The target is a DsrE family protein from a Nitrospirota bacterium. The site in question combines helix residues with neighboring loops, and offers nonpolar side chains, charged groups and exposed backbone.

Target sequence: MKNILLVIDGPPDGKTAEKLRMGVGLTLDDGNKVSALLIDEGVFTASGLAREDRPDRPAWYEIDKHLEIFGDLNIDLIAHEPSVRGRDLRLDRFGIRLAVDKEVSLLLENADIVIT

The starting design is a 71-residue minibinder: SPRRVRVTARAEDGEEVSVDTTVEETVEITVSGITLRVRPDELSDGEIYVNATADDPDDLDDVRVTAEIIN

In silico complex, binder last:
Amino acid sequence: MKNILLVIDGPPDGKTAEKLRMGVGLTLDDGNKVSALLIDEGVFTASGLAREDRPDRPAWYEIDKHLEIFGDLNIDLIAHEPSVRGRDLRLDRFGIRLAVDKEVSLLLENADIVIT
Amino acid sequence: SPRRVRVTARAEDGEEVSVDTTVEETVEITVSGITLRVRPDELSDGEIYVNATADDPDDLDDVRVTAEIIN
């Protein structure tokens, strides 16, 4: 089994959507365990606010579409707790788990592949 | 100069309230009896994103919040 960690550290844009899509595709090989870490600005990826009726930001739709199926695919969605706390974010969607710095270090250490 | 933004909250009943602020400054907005605390942030893509909280999180489903640059 290969542990694959997606690191989402940028804004919720098309690049973020591409990483999430790649993560979904990696689960087609049942030898892969995929996890996604939201850190720094990446914590906004799971925010549902400020995206209503934004036809000029189609990445939000693609992001939500992929995040909604993470549970069905057994992809762990993890957010860096200090990054969330410092931004007053509401992250009560998608079954997100918060991770302190020690847990983030362990995630990185235990990953066979880190995708940044 | 701090980036100036206009934060707009609109309730399902059509009431709309706007407040002008700066990025990273939390403002309180009350619309149709729902009080929100809203923080606008500028992210590395140059866009303004907002996050809002309410004492009752279910009230967030009845309000839409947006922000736009005004300077």

At the start, the binder's strands 4 and 5 and the loop between them supply most of the contacts, reaching target residues that include P11, P12, E41, F44, S47 and R57. Each design adds mutations to the reference, the best binder so far. All structures and outcomes here are computed predictions, untested by experiment.

## Design 1

The binder mutations are E24→R, V50→L and N51→S. E24, in a loop, has no stable contact. On strand 5, V50 rests against target A50, while N51 hydrogen-bonds to target S47 and the R90 backbone and touches L89.

Predicted affinity turns out much higher, and this design becomes the reference. The binder settles into a different pose. R24 hydrogen-bonds to the target's G86 backbone and lies against R87, S51 keeps the bond to target S47, and L50 only grazes the target. Binder R39 moves from the target's G86 backbone to that of R87 and D88, binder A52 pairs with the target's L49 backbone, and binder D45 loses its contacts. The added backbone bonding may explain the gain, though no single mutation can be credited.

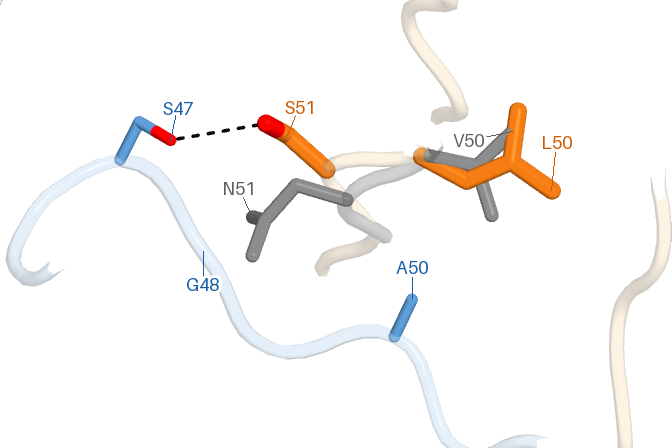
N51→S and V50→L near target S47, G48 and A50, with the old binder laid onto the new pose; old side chains are gray, new ones orange and target residues blue. Only one of the repeated predictions is pictured each time, with dashes for its possible hydrogen bonds; some don't hold up in repeat predictions, and the text doesn't count them.

## Design 2

Next come S51→Q and R64→E. Binder S51 bonds to and sits against target S47. R64, on strand 6, forms a salt bridge with target D53 but also lies near the like-charged R51.

Against the reference, the pair is predicted to lose on binding. Q51 merely brushes target S47, L49 and L89, and E64 has no lasting contact. Losing either the hydrogen bond or the salt bridge could account for this.

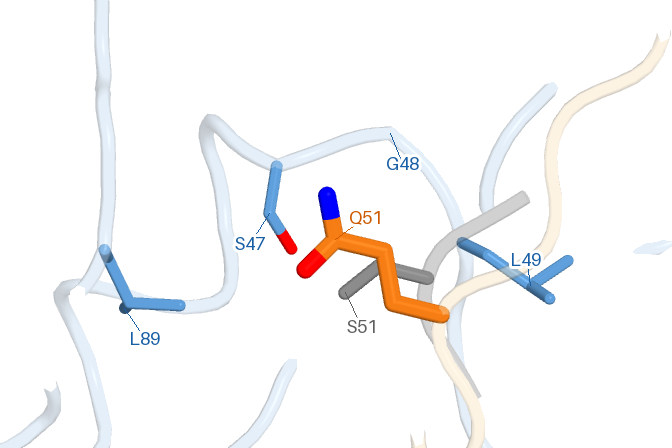
S51→Q beside target S47, G48, L49 and L89.

## Design 3

This design combines L43→A and S44→E. L43, on strand 4, packs against target P11, E41 and F44. The adjoining loop residue S44 hydrogen-bonds to target E41 through both backbone and side chain.

For binding, the combination is predicted to be strongly unfavorable. No reliable pose emerges. Alanine probably leaves a gap, and glutamate would bring a negative charge up to target E41.

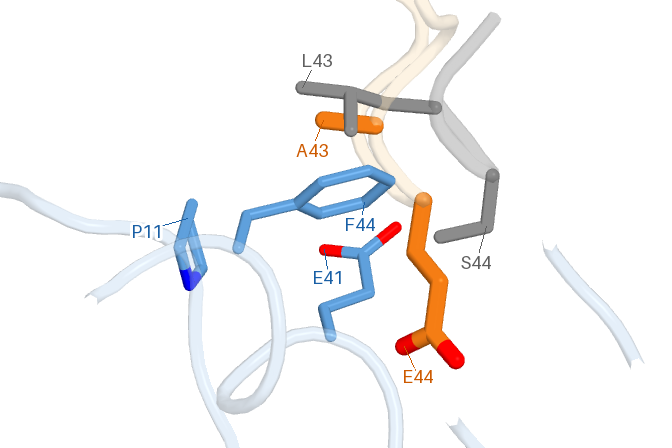
L43→A and S44→E with target P11, E41 and F44.

## Design 4

The mutations are R24→Y and Y49→T. Binder R24 engages target G86 and R87, and Y49, on strand 5, covers target P12 and F44.

Computed affinity turns out much lower. The pose moves, Y24 makes no persistent contact, and T49 reaches only target F44. Binder A52 also loses its backbone pairing. Threonine seems too short to span this nonpolar patch, although the loss of arginine may matter as much.

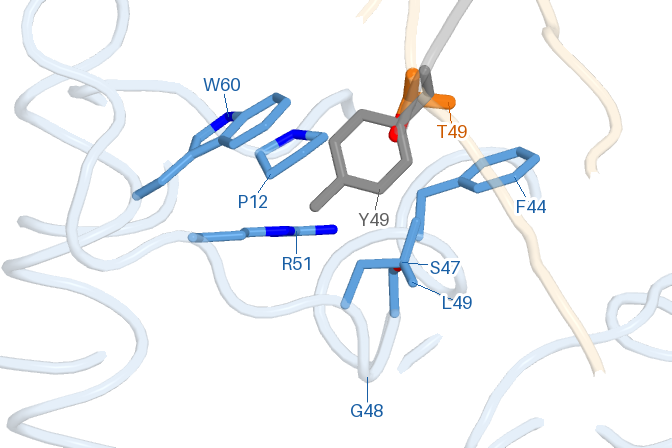
Y49→T among target P12, F44, L49 and W60.

## Design 5

Here R39→Q accompanies L60→R. R39, on strand 4, hydrogen-bonds to the target backbone at R87 and D88. L60, in the binder's helix, lightly touches target L49 and R51.

The modelled binding falls far behind the reference, and the binder cannot be placed with confidence. Glutamine lacks arginine's reach and charge, which suit backbone carbonyls, and the new R60 might repel target R51.

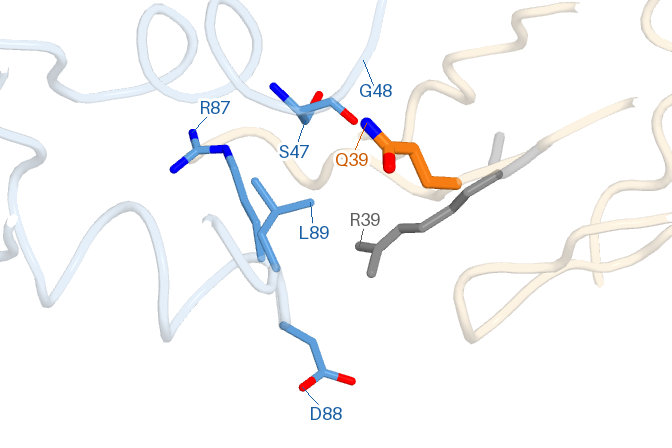
R39→Q near target R87, D88 and L89, with the variant laid onto the earlier design's pose.

## Design 6

S51→Q is now paired with V65→D. Binder S51 contacts target S47, while V65, on strand 6, packs against target A50 and pairs backbone to backbone with R51.

The predicted effect on binding is unfavorable. Q51 keeps the hydrogen bond to target S47 this time, without the close packing. D65 forms a salt bridge with target R51, but valine's backbone pairing and A50 contact disappear. A new charge pair apparently does not make up for the lost fit.

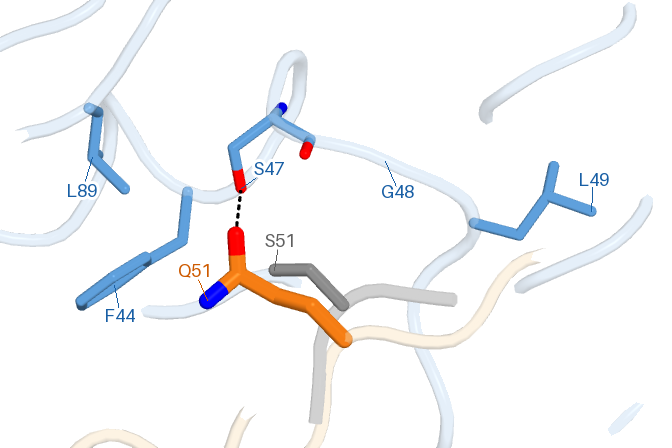
S51→Q with target F44, S47, G48, L49 and L89.

## Design 7

Two binder arginines change, R39→N and R64→D. The first bonds to the target's R87 and D88 backbone, and the second lies against target R51 and D53, forming a salt bridge with the latter.

Expected affinity turns out far lower, with no dependable pose. Asparagine is probably too short to replace R39, and aspartate would face the like charge of target D53.

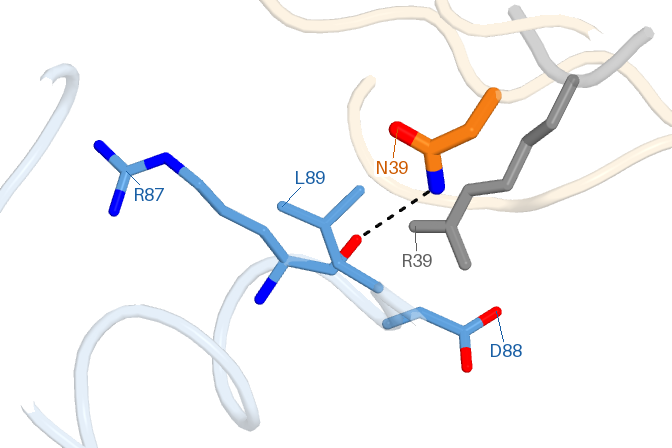
R39→N beside target R87, D88 and L89.

## Design 8

L50→V restores the starting residue, and S51→T adds a methyl group next door. Binder L50 grazes target L49 and A50, and S51 bonds to target S47.

Against the reference, the predicted binding loses by a wide margin. Yet T51 keeps the S47 bond and touches target G48, V50 brushes target A50 and R51, and binder L60 gains packing on target L49. These contacts do not explain the drop.

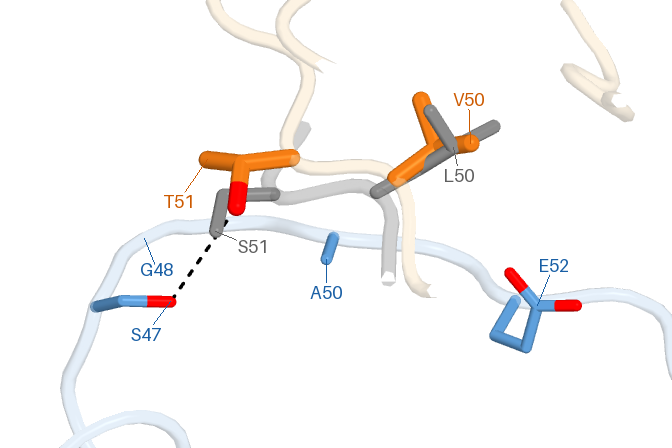
S51→T and L50→V near target S47, G48, A50 and E52.

## Design 9

The mutations are Y49→F and D61→E. Binder Y49 packs against target P12 and F44. D61, in the helix, hydrogen-bonds through its backbone to target R51.

The pair is predicted to be favorable for binding and is carried into the new reference. F49 keeps tyrosine's partners and adds target L49, while E61 keeps the backbone bond. Binder A52 gives up its pairing with target L49. Removing the hydroxyl plausibly suits the nonpolar patch, but a contribution from E61 cannot be excluded.

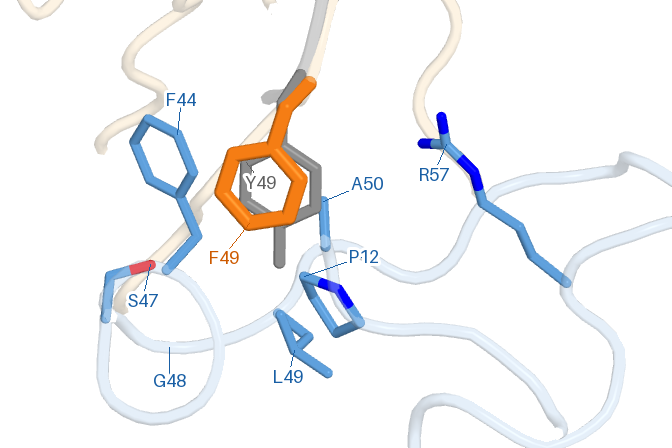
Y49→F among target P12, F44, L49 and R57.

## Design 10

This design tests L50→R with V63→Y. In the current reference, binder L50 pairs backbone to backbone with target A50, and V63, on strand 6, just reaches target R51.

Modelled affinity turns out much lower, and no trustworthy pose is found. Added charge and bulk near target R51 may prevent the backbones from meeting.

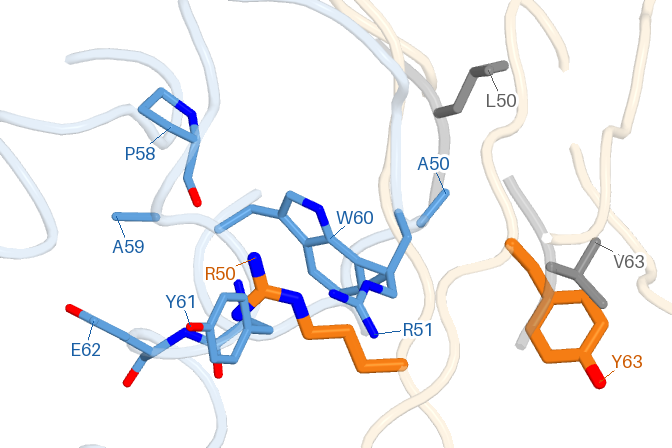
L50→R and V63→Y near target A50, R51, W60 and Y61, with the variant laid onto the earlier design's pose.

## Design 11

The same positions now take L50→E and V63→T, replacing the leucine that pairs with target A50 and the valine that skims target R51.

The prediction puts binding far below the reference. The binder shifts, and neither new residue holds a contact. With both charges now tried at position 50, charge there seems poorly tolerated, though position 63 changes each time too.

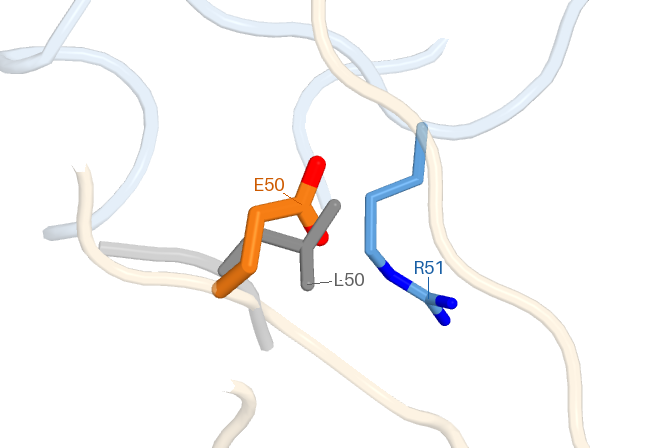
L50→E near target R51, with the old binder laid onto the new pose.

## Design 12

F49→M and A52→L both lie on strand 5. Binder F49 covers target P12, F44 and L49. A52 pairs with the target's G48 backbone and rests against A50.

The computed effect on binding is strongly unfavorable. In a shifted pose, M49 touches target F44, P55 and W60, and L52 touches target L49 without the backbone bond. Binder R24 and R39 each lose part of their hold. Leucine may be too large where the backbones approach, or methionine may draw the strand out of place.

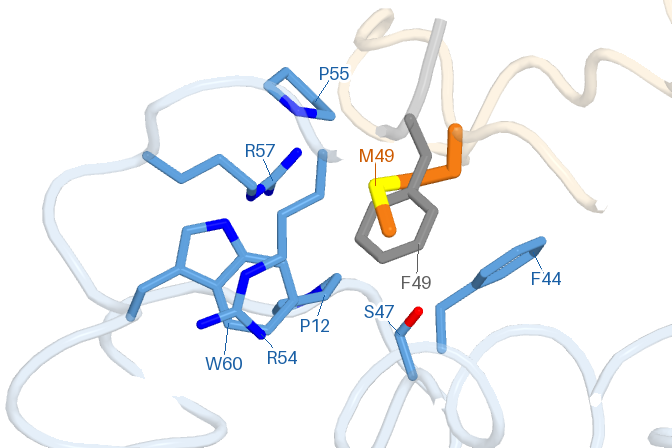
F49→M with target P12, F44, P55 and W60.

## Design 13

The mutations are F49→L and R64→N. Binder F49 packs against target P12, F44 and L49, while R64 lies against target D53 and the like-charged R51.

Predicted affinity turns out higher, so both mutations join the reference. The binder's L49 keeps all of phenylalanine's partners, so the patch does not seem to need a ring. N64 hydrogen-bonds to target R51 and still touches D53, and binder I48 gains a backbone bond to target R57. A neutral amide plausibly fits between opposite charges better than a residue that repels one of them, though the two mutations are not tested separately.

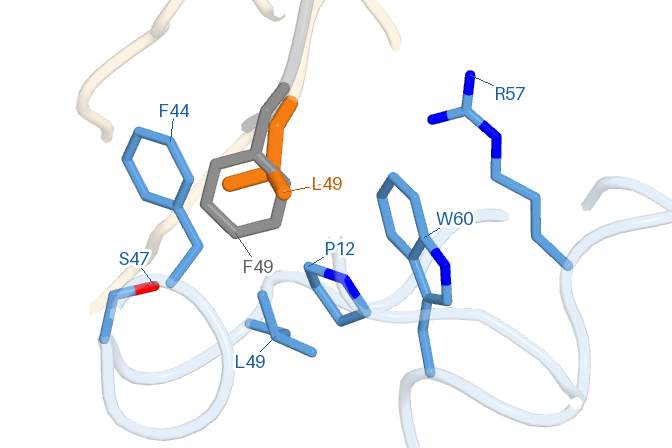
F49→L among target P12, F44, L49 and R57.

## Design 14

L50→V is combined with A52→L. The backbones of binder L50 and A52 pair with target A50 and G48, respectively, and A52 also packs against A50.

Against the reference, binding is predicted to lose heavily, and the pose is uncertain. Each mutation has already appeared in a much weaker prediction, and either could disturb the close backbone pairing.

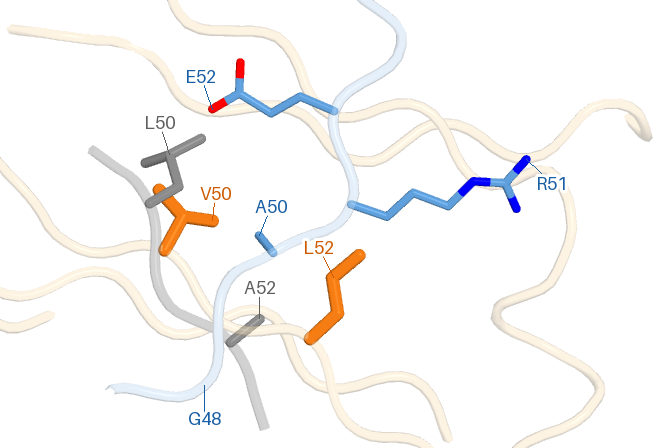
A52→L and L50→V near target G48, A50, R51 and E52, with the variant laid onto the earlier design's pose.

## Design 15

Next are L43→W and S44→L. Binder L43 sits against target P11, E41 and F44, and S44 hydrogen-bonds to E41.

These mutations are predicted to be very unfavorable for binding, and no convincing pose results. Tryptophan may overfill the space, while leucine has no hydroxyl to offer the target's carboxylate.

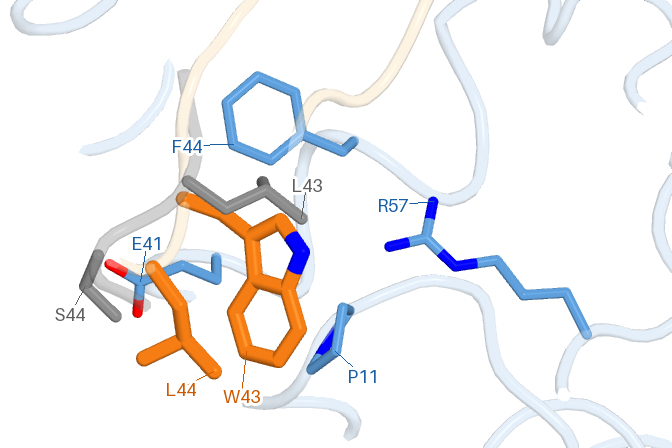
L43→W and S44→L with target P11, E41, F44 and R57.

## Design 16

The mutations are R24→H and D41→Y. Binder R24 bonds to the target's G86 backbone and lies along R87. D41, on strand 4, touches target F44.

Computed affinity turns out much lower. H24 only skims target R87, while Y41 packs against target F44 and L89. Binder R39 trades its bond to the target's R87 backbone for a salt bridge with D88, and binder S51 loses its bond to target S47. The extra packing apparently fails to offset the lost hydrogen bonds.

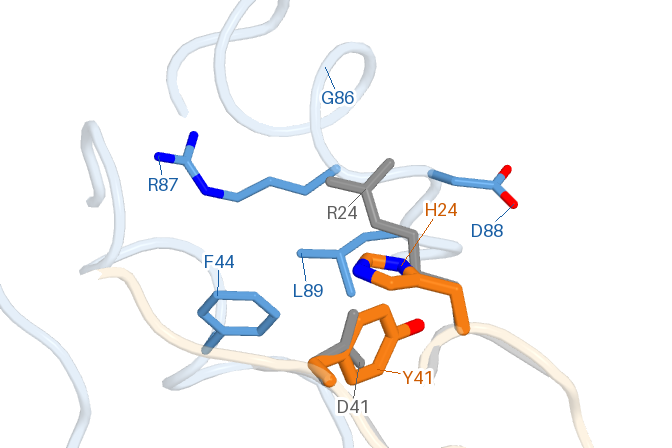
D41→Y and R24→H near target F44, G86, R87 and L89.

## Design 17

Here L43→H accompanies S51→V. Binder L43 contacts target P11, E41 and F44, and S51 bonds to target S47.

The modelled binding trails the reference by a long way, with no reliable placement. Histidine puts a polar ring on a largely nonpolar surface, and valine's side chain cannot hydrogen-bond, so either may be responsible.

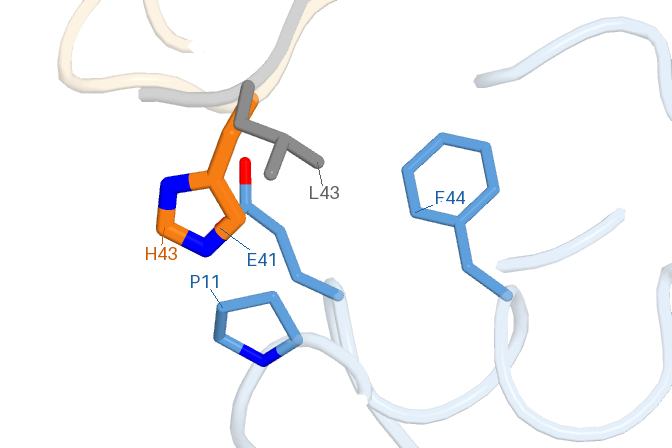
L43→H beside target P11, E41 and F44, with the variant laid onto the earlier design's pose.

## Design 18

This design carries D41→I, L43→H and V65→H. Binder D41 and L43 share target F44, with L43 also reaching P11 and E41. V65 packs against target A50 and pairs with the R51 backbone.

The predicted effect on binding is strongly unfavorable, and the pose is unresolved. The result fits a preference for leucine at 43, but the other mutations prevent a firm assignment.

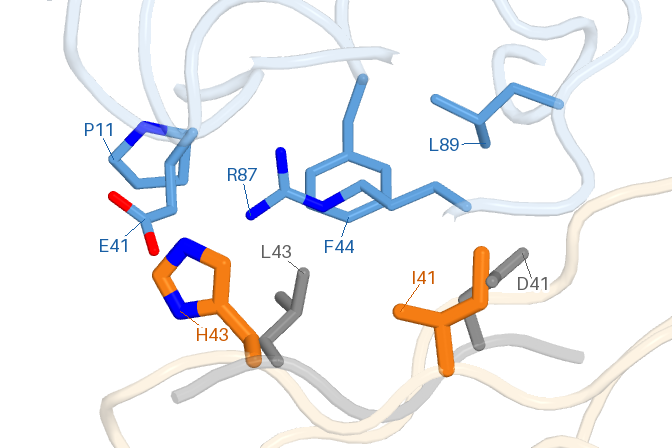
L43→H and D41→I with target P11, E41, F44, R87 and L89.

## What the target wants

The best binder overall is design 13. It differs from the start by E24→R, Y49→L, V50→L, N51→S, D61→E and R64→N, and has a confidently modelled interface and much stronger predicted binding.

Final sequence: SPRRVRVTARAEDGEEVSVDTTVRETVEITVSGITLRVRPDELSDGEILLSATADDPDDLEDVNVTAEIIN

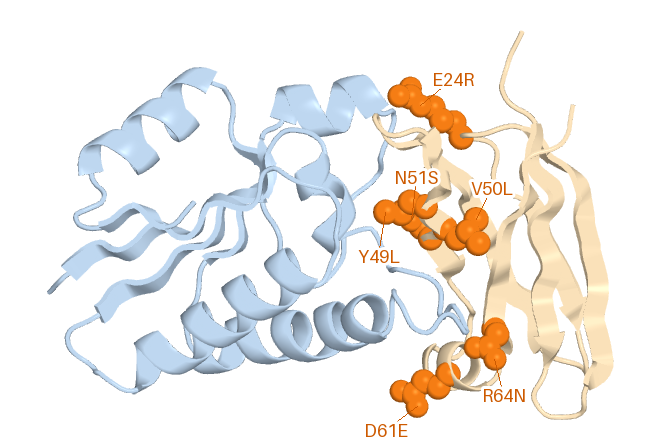
The final complex, with the target pale blue, the binder pale orange and side chains that differ from the start as orange spheres.

Because mutations always come in groups, the preferences at single positions are inferences. The predictions favor a nonpolar center, with leucine at binder position 43 and leucine or phenylalanine at 49, covering target P11, P12 and F44. Alongside it, they favor close backbone pairing of binder L50, A52 and V65 with target A50, G48 and R51.

Around this center, the predictions favor arginines at binder 24 and 39 to reach the target backbone from G86 to D88, serines at 44 and 51 for target E41 and S47, and a neutral asparagine at 64 between target R51 and D53. Binder E47 and I48 hold target R57, and the backbone of E61 holds target R51.

The changes to avoid, on these predictions, are replacing either of those arginines, putting a tiny, bulky or polar residue at binder 43, placing charge or valine at 50, enlarging 51 or 52, and making 64 acidic. A new salt bridge or extra packing is not favored when it comes at the cost of backbone hydrogen bonds.